Side-chain swaps in a minibinder directed at the ribonuclease VapC

A proline, the first of three in a row, lies in a loop of the bacterial ribonuclease VapC, with arginines close by on either side. That loop, a second loop bearing tryptophan, histidine and glutamate, and parts of neighbouring helices formed the site addressed here by a 79-residue helical minibinder. All structures and binding outcomes below came from computational prediction, and none was measured.

The target sequence was: MTRYLCDTNCLIASVCDWHEHHARTHAEVQRRNRAGQQLVLATHSLAEIYAVLTRLPPPRRMRGQDALTLIEGNWSDTPATHLTARETWDALRSAQLRNVRGGQMYDALIATAALKARSSAILTWNHRNFEPFAGDIRIESPP

The starting binder sequence was: MTIEELVDKLDEAETQEEWLKYAKQLMKIMNKERGLPEDSKNMEVLEAAVDLTIGPAFSPNAAAQALGLKDADELLEKL

Computed backbone of the complex, before any changes:
Amino acid sequence: MTRYLCDTNCLIASVCDWHEHHARTHAEVQRRNRAGQQLVLATHSLAEIYAVLTRLPPPRRMRGQDALTLIEGNWSDTPATHLTARETWDALRSAQLRNVRGGQMYDALIATAALKARSSAILTWNHRNFEPFAGDIRIESPP
Amino acid sequence: MTIEELVDKLDEAETQEEWLKYAKQLMKIMNKERGLPEDSKNMEVLEAAVDLTIGPAFSPNAAAQALGLKDADELLEKL
Repeated sequence: MTRYLCDTNCLIASVCDWHEHHARTHAEVQRRNRAGQQLVLATHSLAEIYAVLTRLPPPRRMRGQDALTLIEGNWSDTPATHLTARETWDALRSAQLRNVRGGQMYDALIATAALKARSSAILTWNHRNFEPFAGDIRIESPP
Repeated sequence: MTIEELVDKLDEAETQEEWLKYAKQLMKIMNKERGLPEDSKNMEVLEAAVDLTIGPAFSPNAAAQALGLKDADELLEKL
């Protein structure tokens, strides 16, 4: 079974109908589902989504309960990959070798989770952020 | 007002107008910290402000759209 991982922003776009990328992201996730591909996510993306949804400017800002309900409704049955402390240290060593810098380190953790889940691709709107990993995993964007 | 206090005000803002008011004040402080005129319309500063107030890697375009604006350029003009 082919697996792919959506990064945090791609997941947000897929569920927020006000987002400029919503229609294209939603359609691509649905297309992959019909093709028998398995969506996976990094466990820490769930926390990032909650943080973003509860801090949006009004009127989009969600109460914690509403954000949790949205996340559960969309991803409670979706495989999520967790990094252990040892795996996080390995991710830091890998990031250094790939010349990852600054905030790109958070995307490196996403890429590490995708590799741990044996994903064939990362689906993202921020292809440049994942370029250090392009040799090890396909970096794709919704068409 | 400090950056921390402005972030708290943004978290508590109940209207788009209130949110934009405090976001504008935040932009002025962040511009000054970077040696820019306080009324500068700088996309990198906006990206940093969105990162600080909403979350890392959250785009200024998405922030604008959550406010009902067209894109980050329109948001930047209001700030």

Each variant carried one swap in the binder and was compared with the reference, meaning the best design up to that point, initially the starting binder. A swap was carried forward only if its variant became the reference.

Given p.Gln65Leu, binding to the target was predicted to drop. Gln65, in the binder's fourth helix, had rested against target Glu20 and formed a hydrogen bond to its backbone. Leucine still lay against Glu20 and also reached target His19, but its hydrocarbon side chain could not make that bond. The added nonpolar contact apparently did not repay the loss of the polar one.

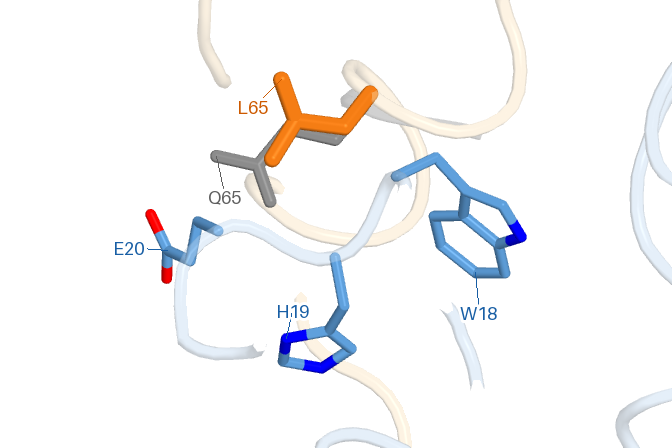
The p.Gln65Leu swap beside target Trp18, His19 and Glu20, with the old side chain in gray, the new one in orange and target residues in blue. In every panel, a dashed line is a polar contact in that particular model; some don't hold up in repeat predictions, and the text doesn't count them.

Due to p.Leu67Asn, the modelled interaction was reinforced, and this variant became the reference. Leu67, at the end of the same helix, had lain against target Pro57. Asparagine kept that contact and added a hydrogen bond to the backbone of target Pro58. Nearby, binder Ala62 met target His19, while binder Ala66 gained contact with target Leu56 and a backbone-to-backbone hydrogen bond with target Arg60. The benefit may therefore have come from a closer seating of the helix as much as from the new amide.

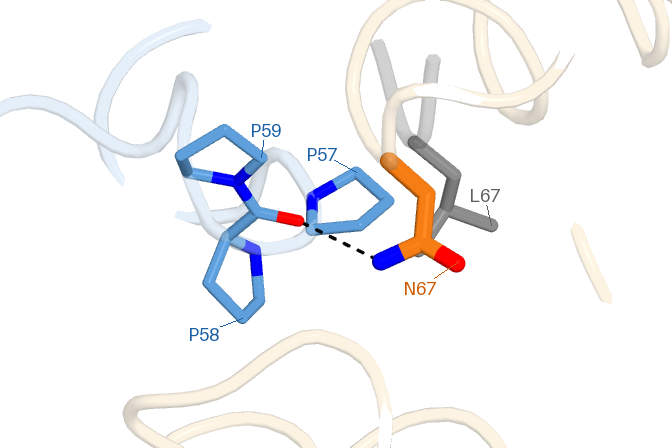
The p.Leu67Asn swap next to target Pro57, Pro58 and Pro59.

With p.Thr53Trp included, the binder was expected to fall far short of the reference. Thr53, in the third helix, had used its backbone to hydrogen-bond to target Arg55. Tryptophan preserved this, bonded to the arginine's backbone as well and reached target Pro57, while binder Gln65 picked up target Trp18. However, binder Ile54 lost Pro57, and binder Ala66 lost its backbone bond to target Arg60. The large indole seemed to win its own contacts by displacing more useful ones.

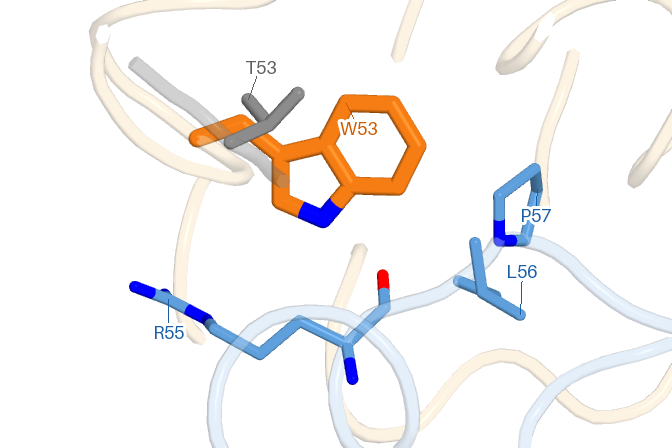
The p.Thr53Trp swap with target Arg55, Leu56 and Pro57.

Against the target, p.Gln65Lys made for a much worse binder in the prediction. A positive charge might have been expected to suit target Glu20, yet lysine gave up the glutamine's hydrogen bond and contact there and only grazed target Trp18 and Arg60. Binder Phe58 gained Trp18 but lost target Ile12, and binder Ile54 came away from target Val52. Together with the leucine result, this suggested that position 65 depended on the fit of a neutral amide to the backbone of Glu20.

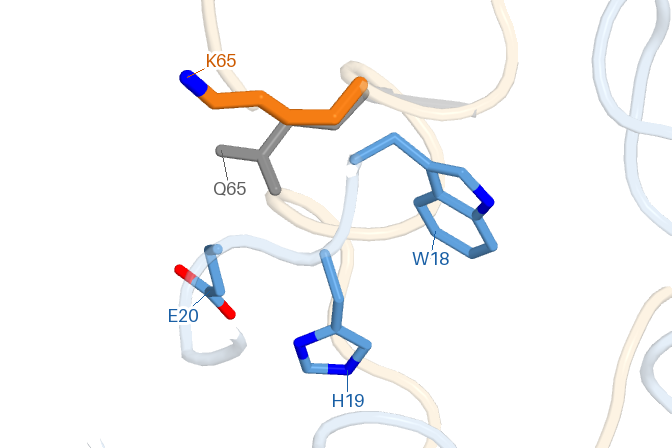
The p.Gln65Lys swap near target Trp18, His19 and Glu20.

The complex between the target and the p.Leu10Phe variant was computed to hold together less tightly than that of the reference. Leu10, in the binder's first helix, had engaged target Arg61 through a backbone hydrogen bond, and phenylalanine did the same. The contacts thus did not explain the decline, although the ring may have fitted less well within the binder itself.

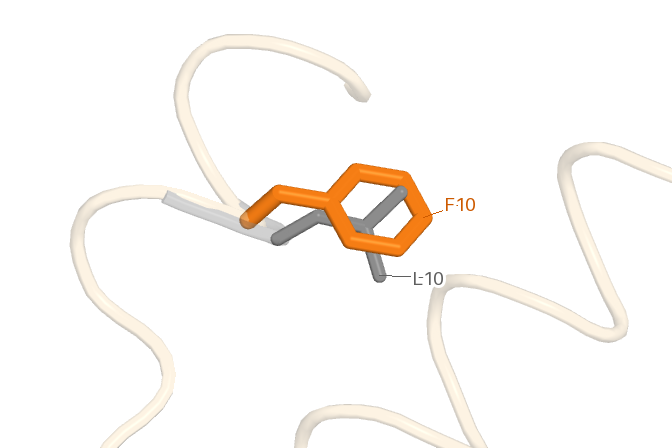
The p.Leu10Phe swap, with no target residue near enough to be drawn.

Given p.Ala66Trp, predicted binding fell steeply. The methyl group of Ala66, in the fourth helix, had been nestled among target Trp18, Leu56, Pro57 and Arg60, with its backbone bonded to that of Arg60. The tryptophan variant could not be placed reliably on the target, so its contacts were unknown. A space so closely surrounded probably had no room for an indole.

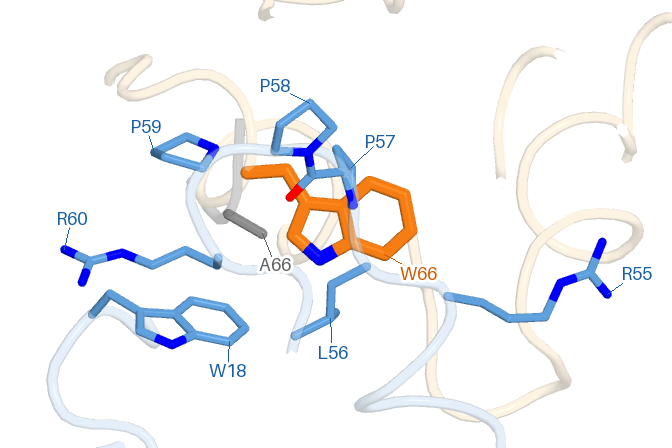
The p.Ala66Trp variant laid onto the earlier design's pose, among target Trp18, Leu56, Pro57 and Arg60.

Owing to p.Asn61Glu, the computed interaction was severely undermined. Asn61, near the start of the binder's fourth helix, had lain against target Glu20 and formed a hydrogen bond with it. No dependable arrangement of the complex emerged after the swap. Glutamate lacks the amide's hydrogen-bond donor and would have set one negative charge beside another, either of which could account for the result.

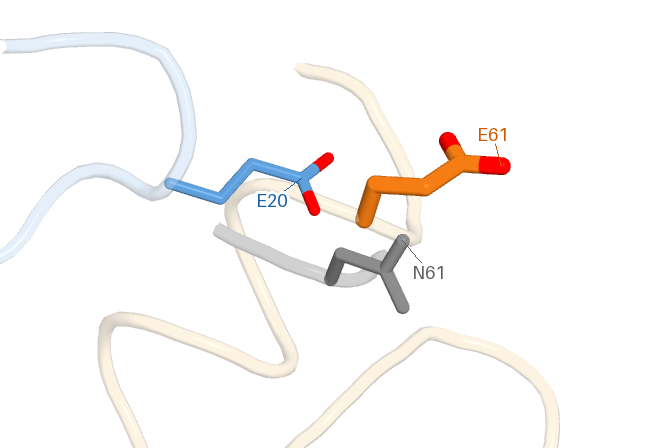
The p.Asn61Glu swap and target Glu20.

As long as it carried p.Ala62Tyr, the binder was predicted to underperform the reference by a wide margin. Ala62, also in the fourth helix, had sat against target His19. With tyrosine there, the binder's position on the target became uncertain. The likely reason was that the helix approached the target too closely at this point to accommodate a phenolic ring.

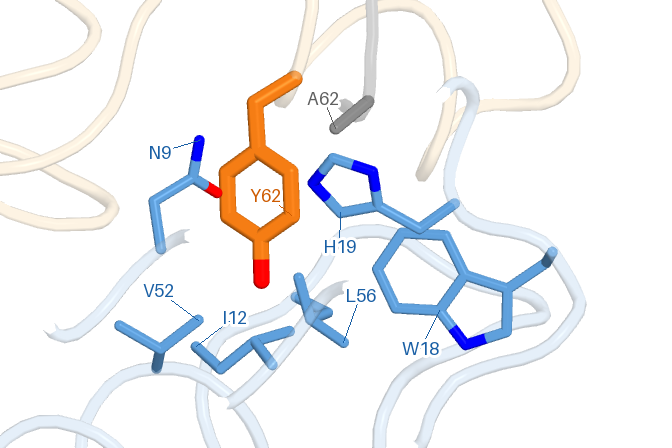
The p.Ala62Tyr swap amid target Asn9, Ile12, Trp18, His19, Val52 and Leu56.

Against the target, p.Trp19Tyr gave a poorer predicted binder. Trp19, in the binder's second helix, had covered target Pro57 and Pro58, and tyrosine touched both as well. Elsewhere, binder Ala57 exchanged its backbone hydrogen bond to target Asn9 for contact with target Thr8, and binder Phe58 gained target Trp18. Binder Ala66 lost target Leu56, and its hydrogen bonding to target Arg60 was rearranged. Proline rings stack well against aromatic faces, and the broader face of tryptophan may have supported this loop better.

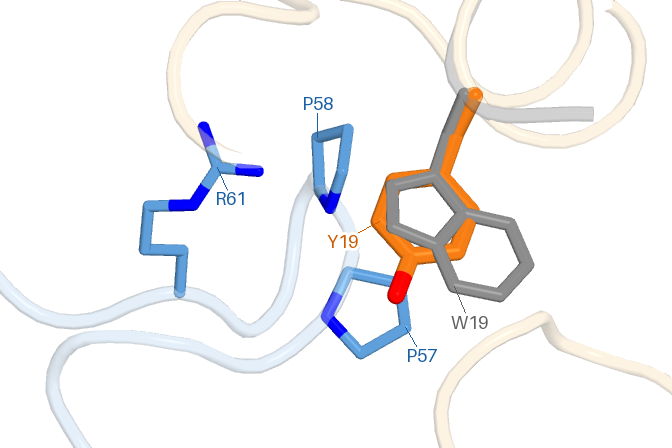
The p.Trp19Tyr swap beside target Pro57, Pro58 and Arg61.

The complex with the p.Ala66Asp variant was modelled as far weaker than the reference complex. Where alanine had fitted among target Trp18, Leu56, Pro57 and Arg60, aspartate yielded no trustworthy binding geometry. Although Arg60 offered an opposite charge, the carboxylate would probably have been stripped of water in a cramped, largely nonpolar recess. Like the tryptophan result, this pointed to a need for a small, uncharged residue.

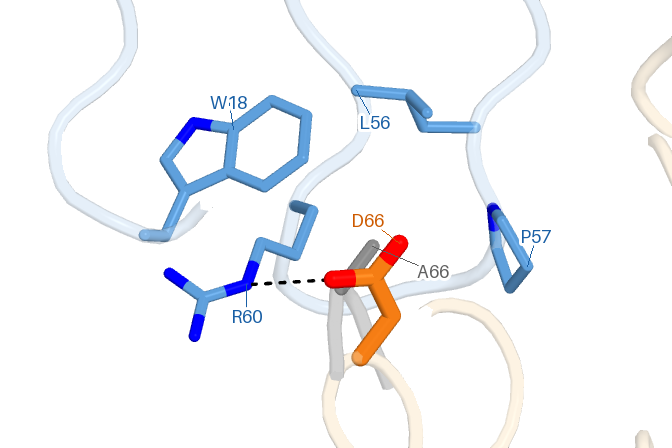
The p.Ala66Asp swap surrounded by target Trp18, Leu56, Pro57 and Arg60.

Given p.Ile54Arg, expected binding dropped sharply. Ile54, in the binder's third helix, had made hydrophobic contact with target Val52 and Pro57. The arginine variant had no well-defined placement on the target. A long, charged side chain was presumably a poor match for this nonpolar patch, and the positive charge of nearby target Arg55 may have added repulsion.

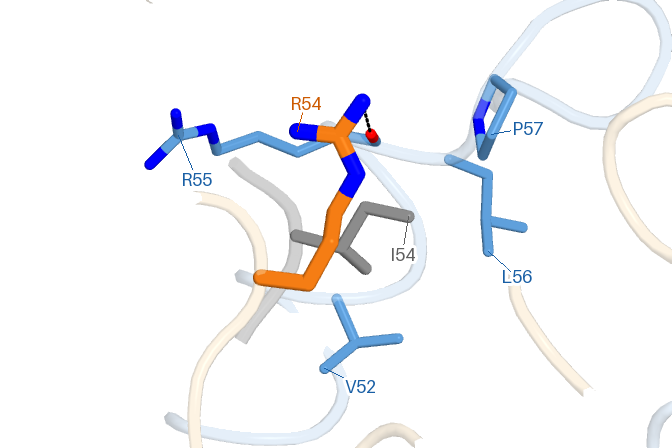
The p.Ile54Arg swap with target Val52, Arg55, Leu56 and Pro57.

With p.Leu52Met, the predicted interaction was essentially undisturbed, and the reference was retained. Leu52, in the same helix, had only brushed target Arg55, and methionine did likewise. Exchanging one medium-sized hydrophobic side chain for another at the margin of the interface seemed to matter little.

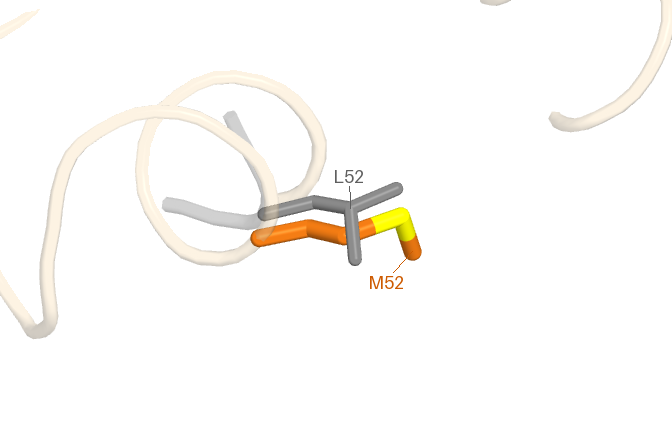
The p.Leu52Met swap, with no target residue within drawing range.

With p.Ile54Glu in place, the binder was expected to trail far behind the reference. Isoleucine's contacts with target Val52 and Pro57 gave way to a complex that could not be modelled with any certainty. Glutamate might have paired with target Arg55, but no benefit appeared. Since both signs of charge had fared badly here, the loss of a compact hydrophobic side chain was a better explanation than repulsion alone.

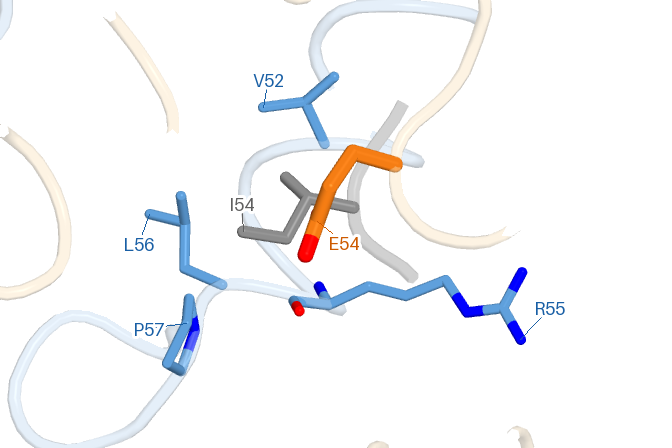
The p.Ile54Glu swap near target Val52, Arg55, Leu56 and Pro57.

Against the target, p.Asn67Phe made for a better binder by prediction, and this variant became the reference. Phenylalanine kept the contact with target Pro57 but gave up the asparagine's hydrogen bond to the backbone of target Pro58. Binder Gln16 now lay against target Pro58 and Pro59, whereas binder Ile54 left Pro57 and binder Ala66 lost its backbone bond to target Arg60. The bonds gained with asparagine were therefore dispensable. Hydrophobicity alone was an unlikely explanation, since leucine had been inferior to asparagine; more plausibly, the flat ring suited Pro57 and let the proline loop settle against the second helix.

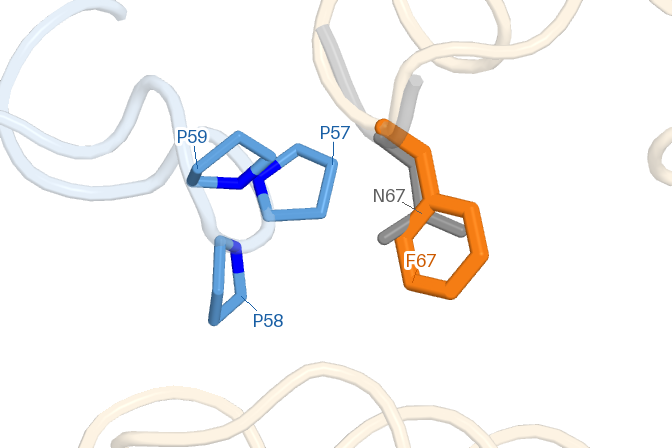
The p.Asn67Phe swap alongside target Pro57, Pro58 and Pro59.

The complex between the target and the p.Ala57Phe variant was predicted to be looser than that of the reference, which now carried Phe67. Binder Ala57, in the loop between the third and fourth helices, had hydrogen-bonded to target Asn9 through its backbone. Phenylalanine kept that bond and added no contact. The contacts left the decline unexplained, though the bulky ring evidently found no new partner.

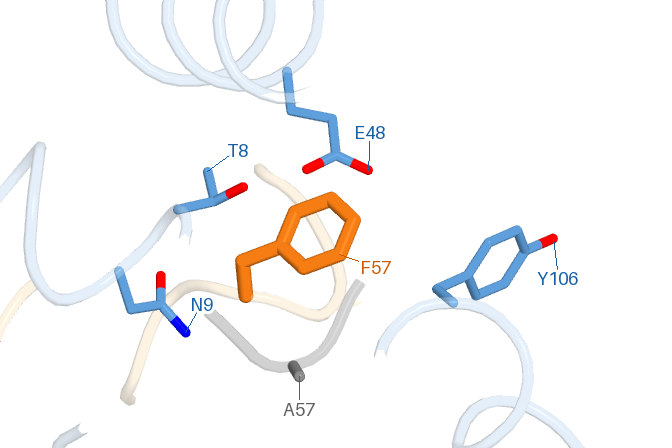
The p.Ala57Phe swap with target Thr8, Asn9, Glu48 and Tyr106.

Given p.Gln16Glu, computed binding decreased greatly. Gln16, in the binder's second helix, had rested on target Pro58 and Pro59. Glutamate made only glancing contact with them, while binder Gln65 gained target Trp18. Because glutamine and glutamate are nearly identical in shape, charge was the probable cause: a carboxylate favors water and receives no compensation from proline rings.

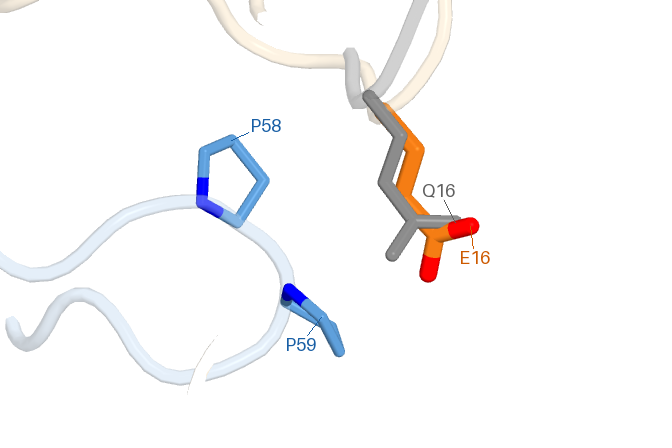
The p.Gln16Glu swap beside target Pro58 and Pro59.

Due to p.Val7Leu, the modelled interaction was weakened. Val7, in the binder's first helix, had just reached target Arg55, whereas leucine had no consistent contact with the target. So small a change hardly accounted for the outcome, and an effect on the binder's own packing remained possible.

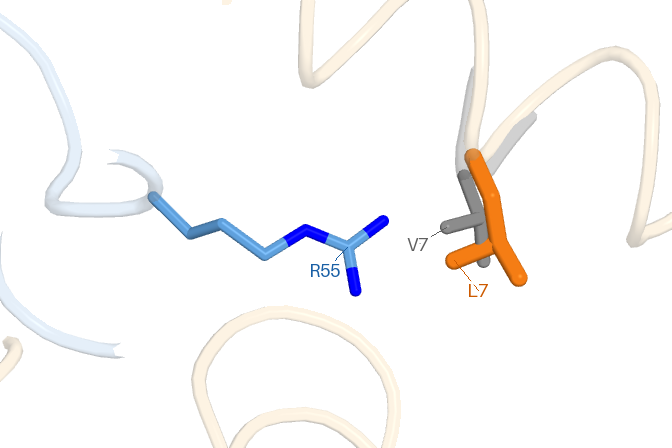
The p.Val7Leu swap and target Arg55.

As long as p.Ala62Glu was included, the binder was predicted to perform far below the reference. Glutamate retained the alanine's contact with target His19 and added a hydrogen bond to it. However, binder Asn61 lost both its bond and its contact with target Glu20, and binder Phe58 lost target Ile12, while Phe58 and binder Gln65 gained target Trp18. As with tyrosine, a larger side chain appeared to disturb the close fit of this helix, and the charge near Glu20 may have compounded the problem.

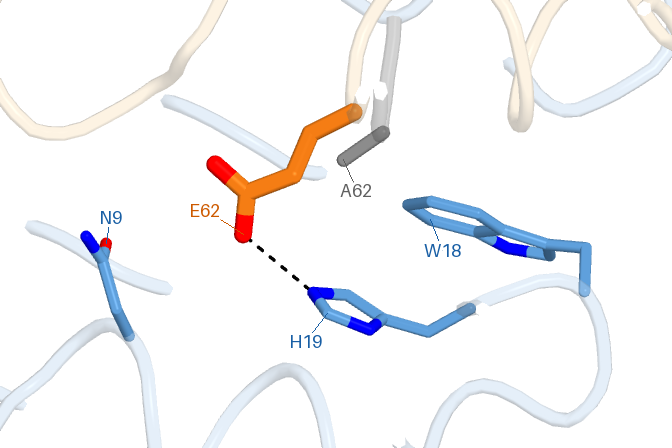
The p.Ala62Glu swap near target Asn9, Trp18 and His19.

The best design overall was the p.Asn67Phe variant. It differed from the starting binder only by p.Leu67Phe, reached by way of asparagine, and it was predicted to bind far better than the start, through a confidently modelled interface.

Its sequence was: MTIEELVDKLDEAETQEEWLKYAKQLMKIMNKERGLPEDSKNMEVLEAAVDLTIGPAFSPNAAAQAFGLKDADELLEKL

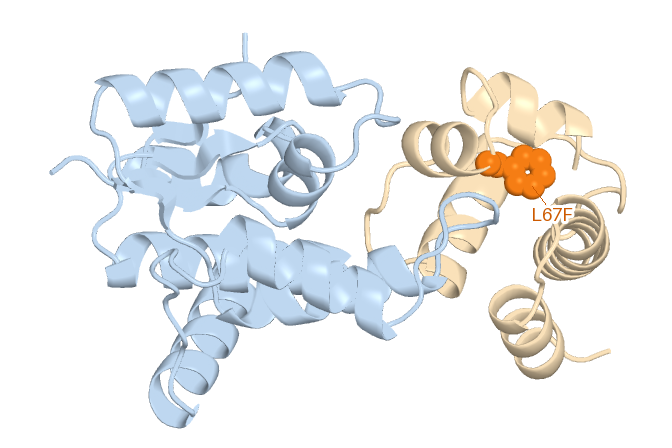
The whole final complex, with the target in pale blue, the binder in pale orange and the side chain that differs from the start as orange spheres.

Taken together, the predictions favored covering the target's proline loop with aromatic and neutral side chains: binder Phe67 on Pro57, binder Trp19 on Pro57 and Pro58, and binder Gln16 on Pro58 and Pro59. They favored a hydrophobic isoleucine at binder position 54, against target Val52, and alanines at binder positions 62 and 66, where the fourth helix came close to target His19 and to the recess beside target Trp18. Target Glu20 was best served by the neutral amides of binder Asn61 and Gln65.

Other contacts were present in the final design but were not tested by swaps at those positions. Binder Phe58 lay against target Ile12, Val52 and Leu56, binder Pro56 met target Tyr106, binder Asp11 formed a salt bridge with target Arg55, and the backbones of binder Asp11 and Ala13 bonded to target Arg61. Binder positions 10, 53 and 57 also bonded through their backbones, to target Arg61, Arg55 and Asn9 respectively, and did worse with large aromatic side chains. The predictions argued against new charges at binder positions 16, 54, 61, 62, 65 and 66, even beside an oppositely charged target residue, against bulk at positions 62 and 66, and against adding a hydrogen bond at the expense of the surrounding fit.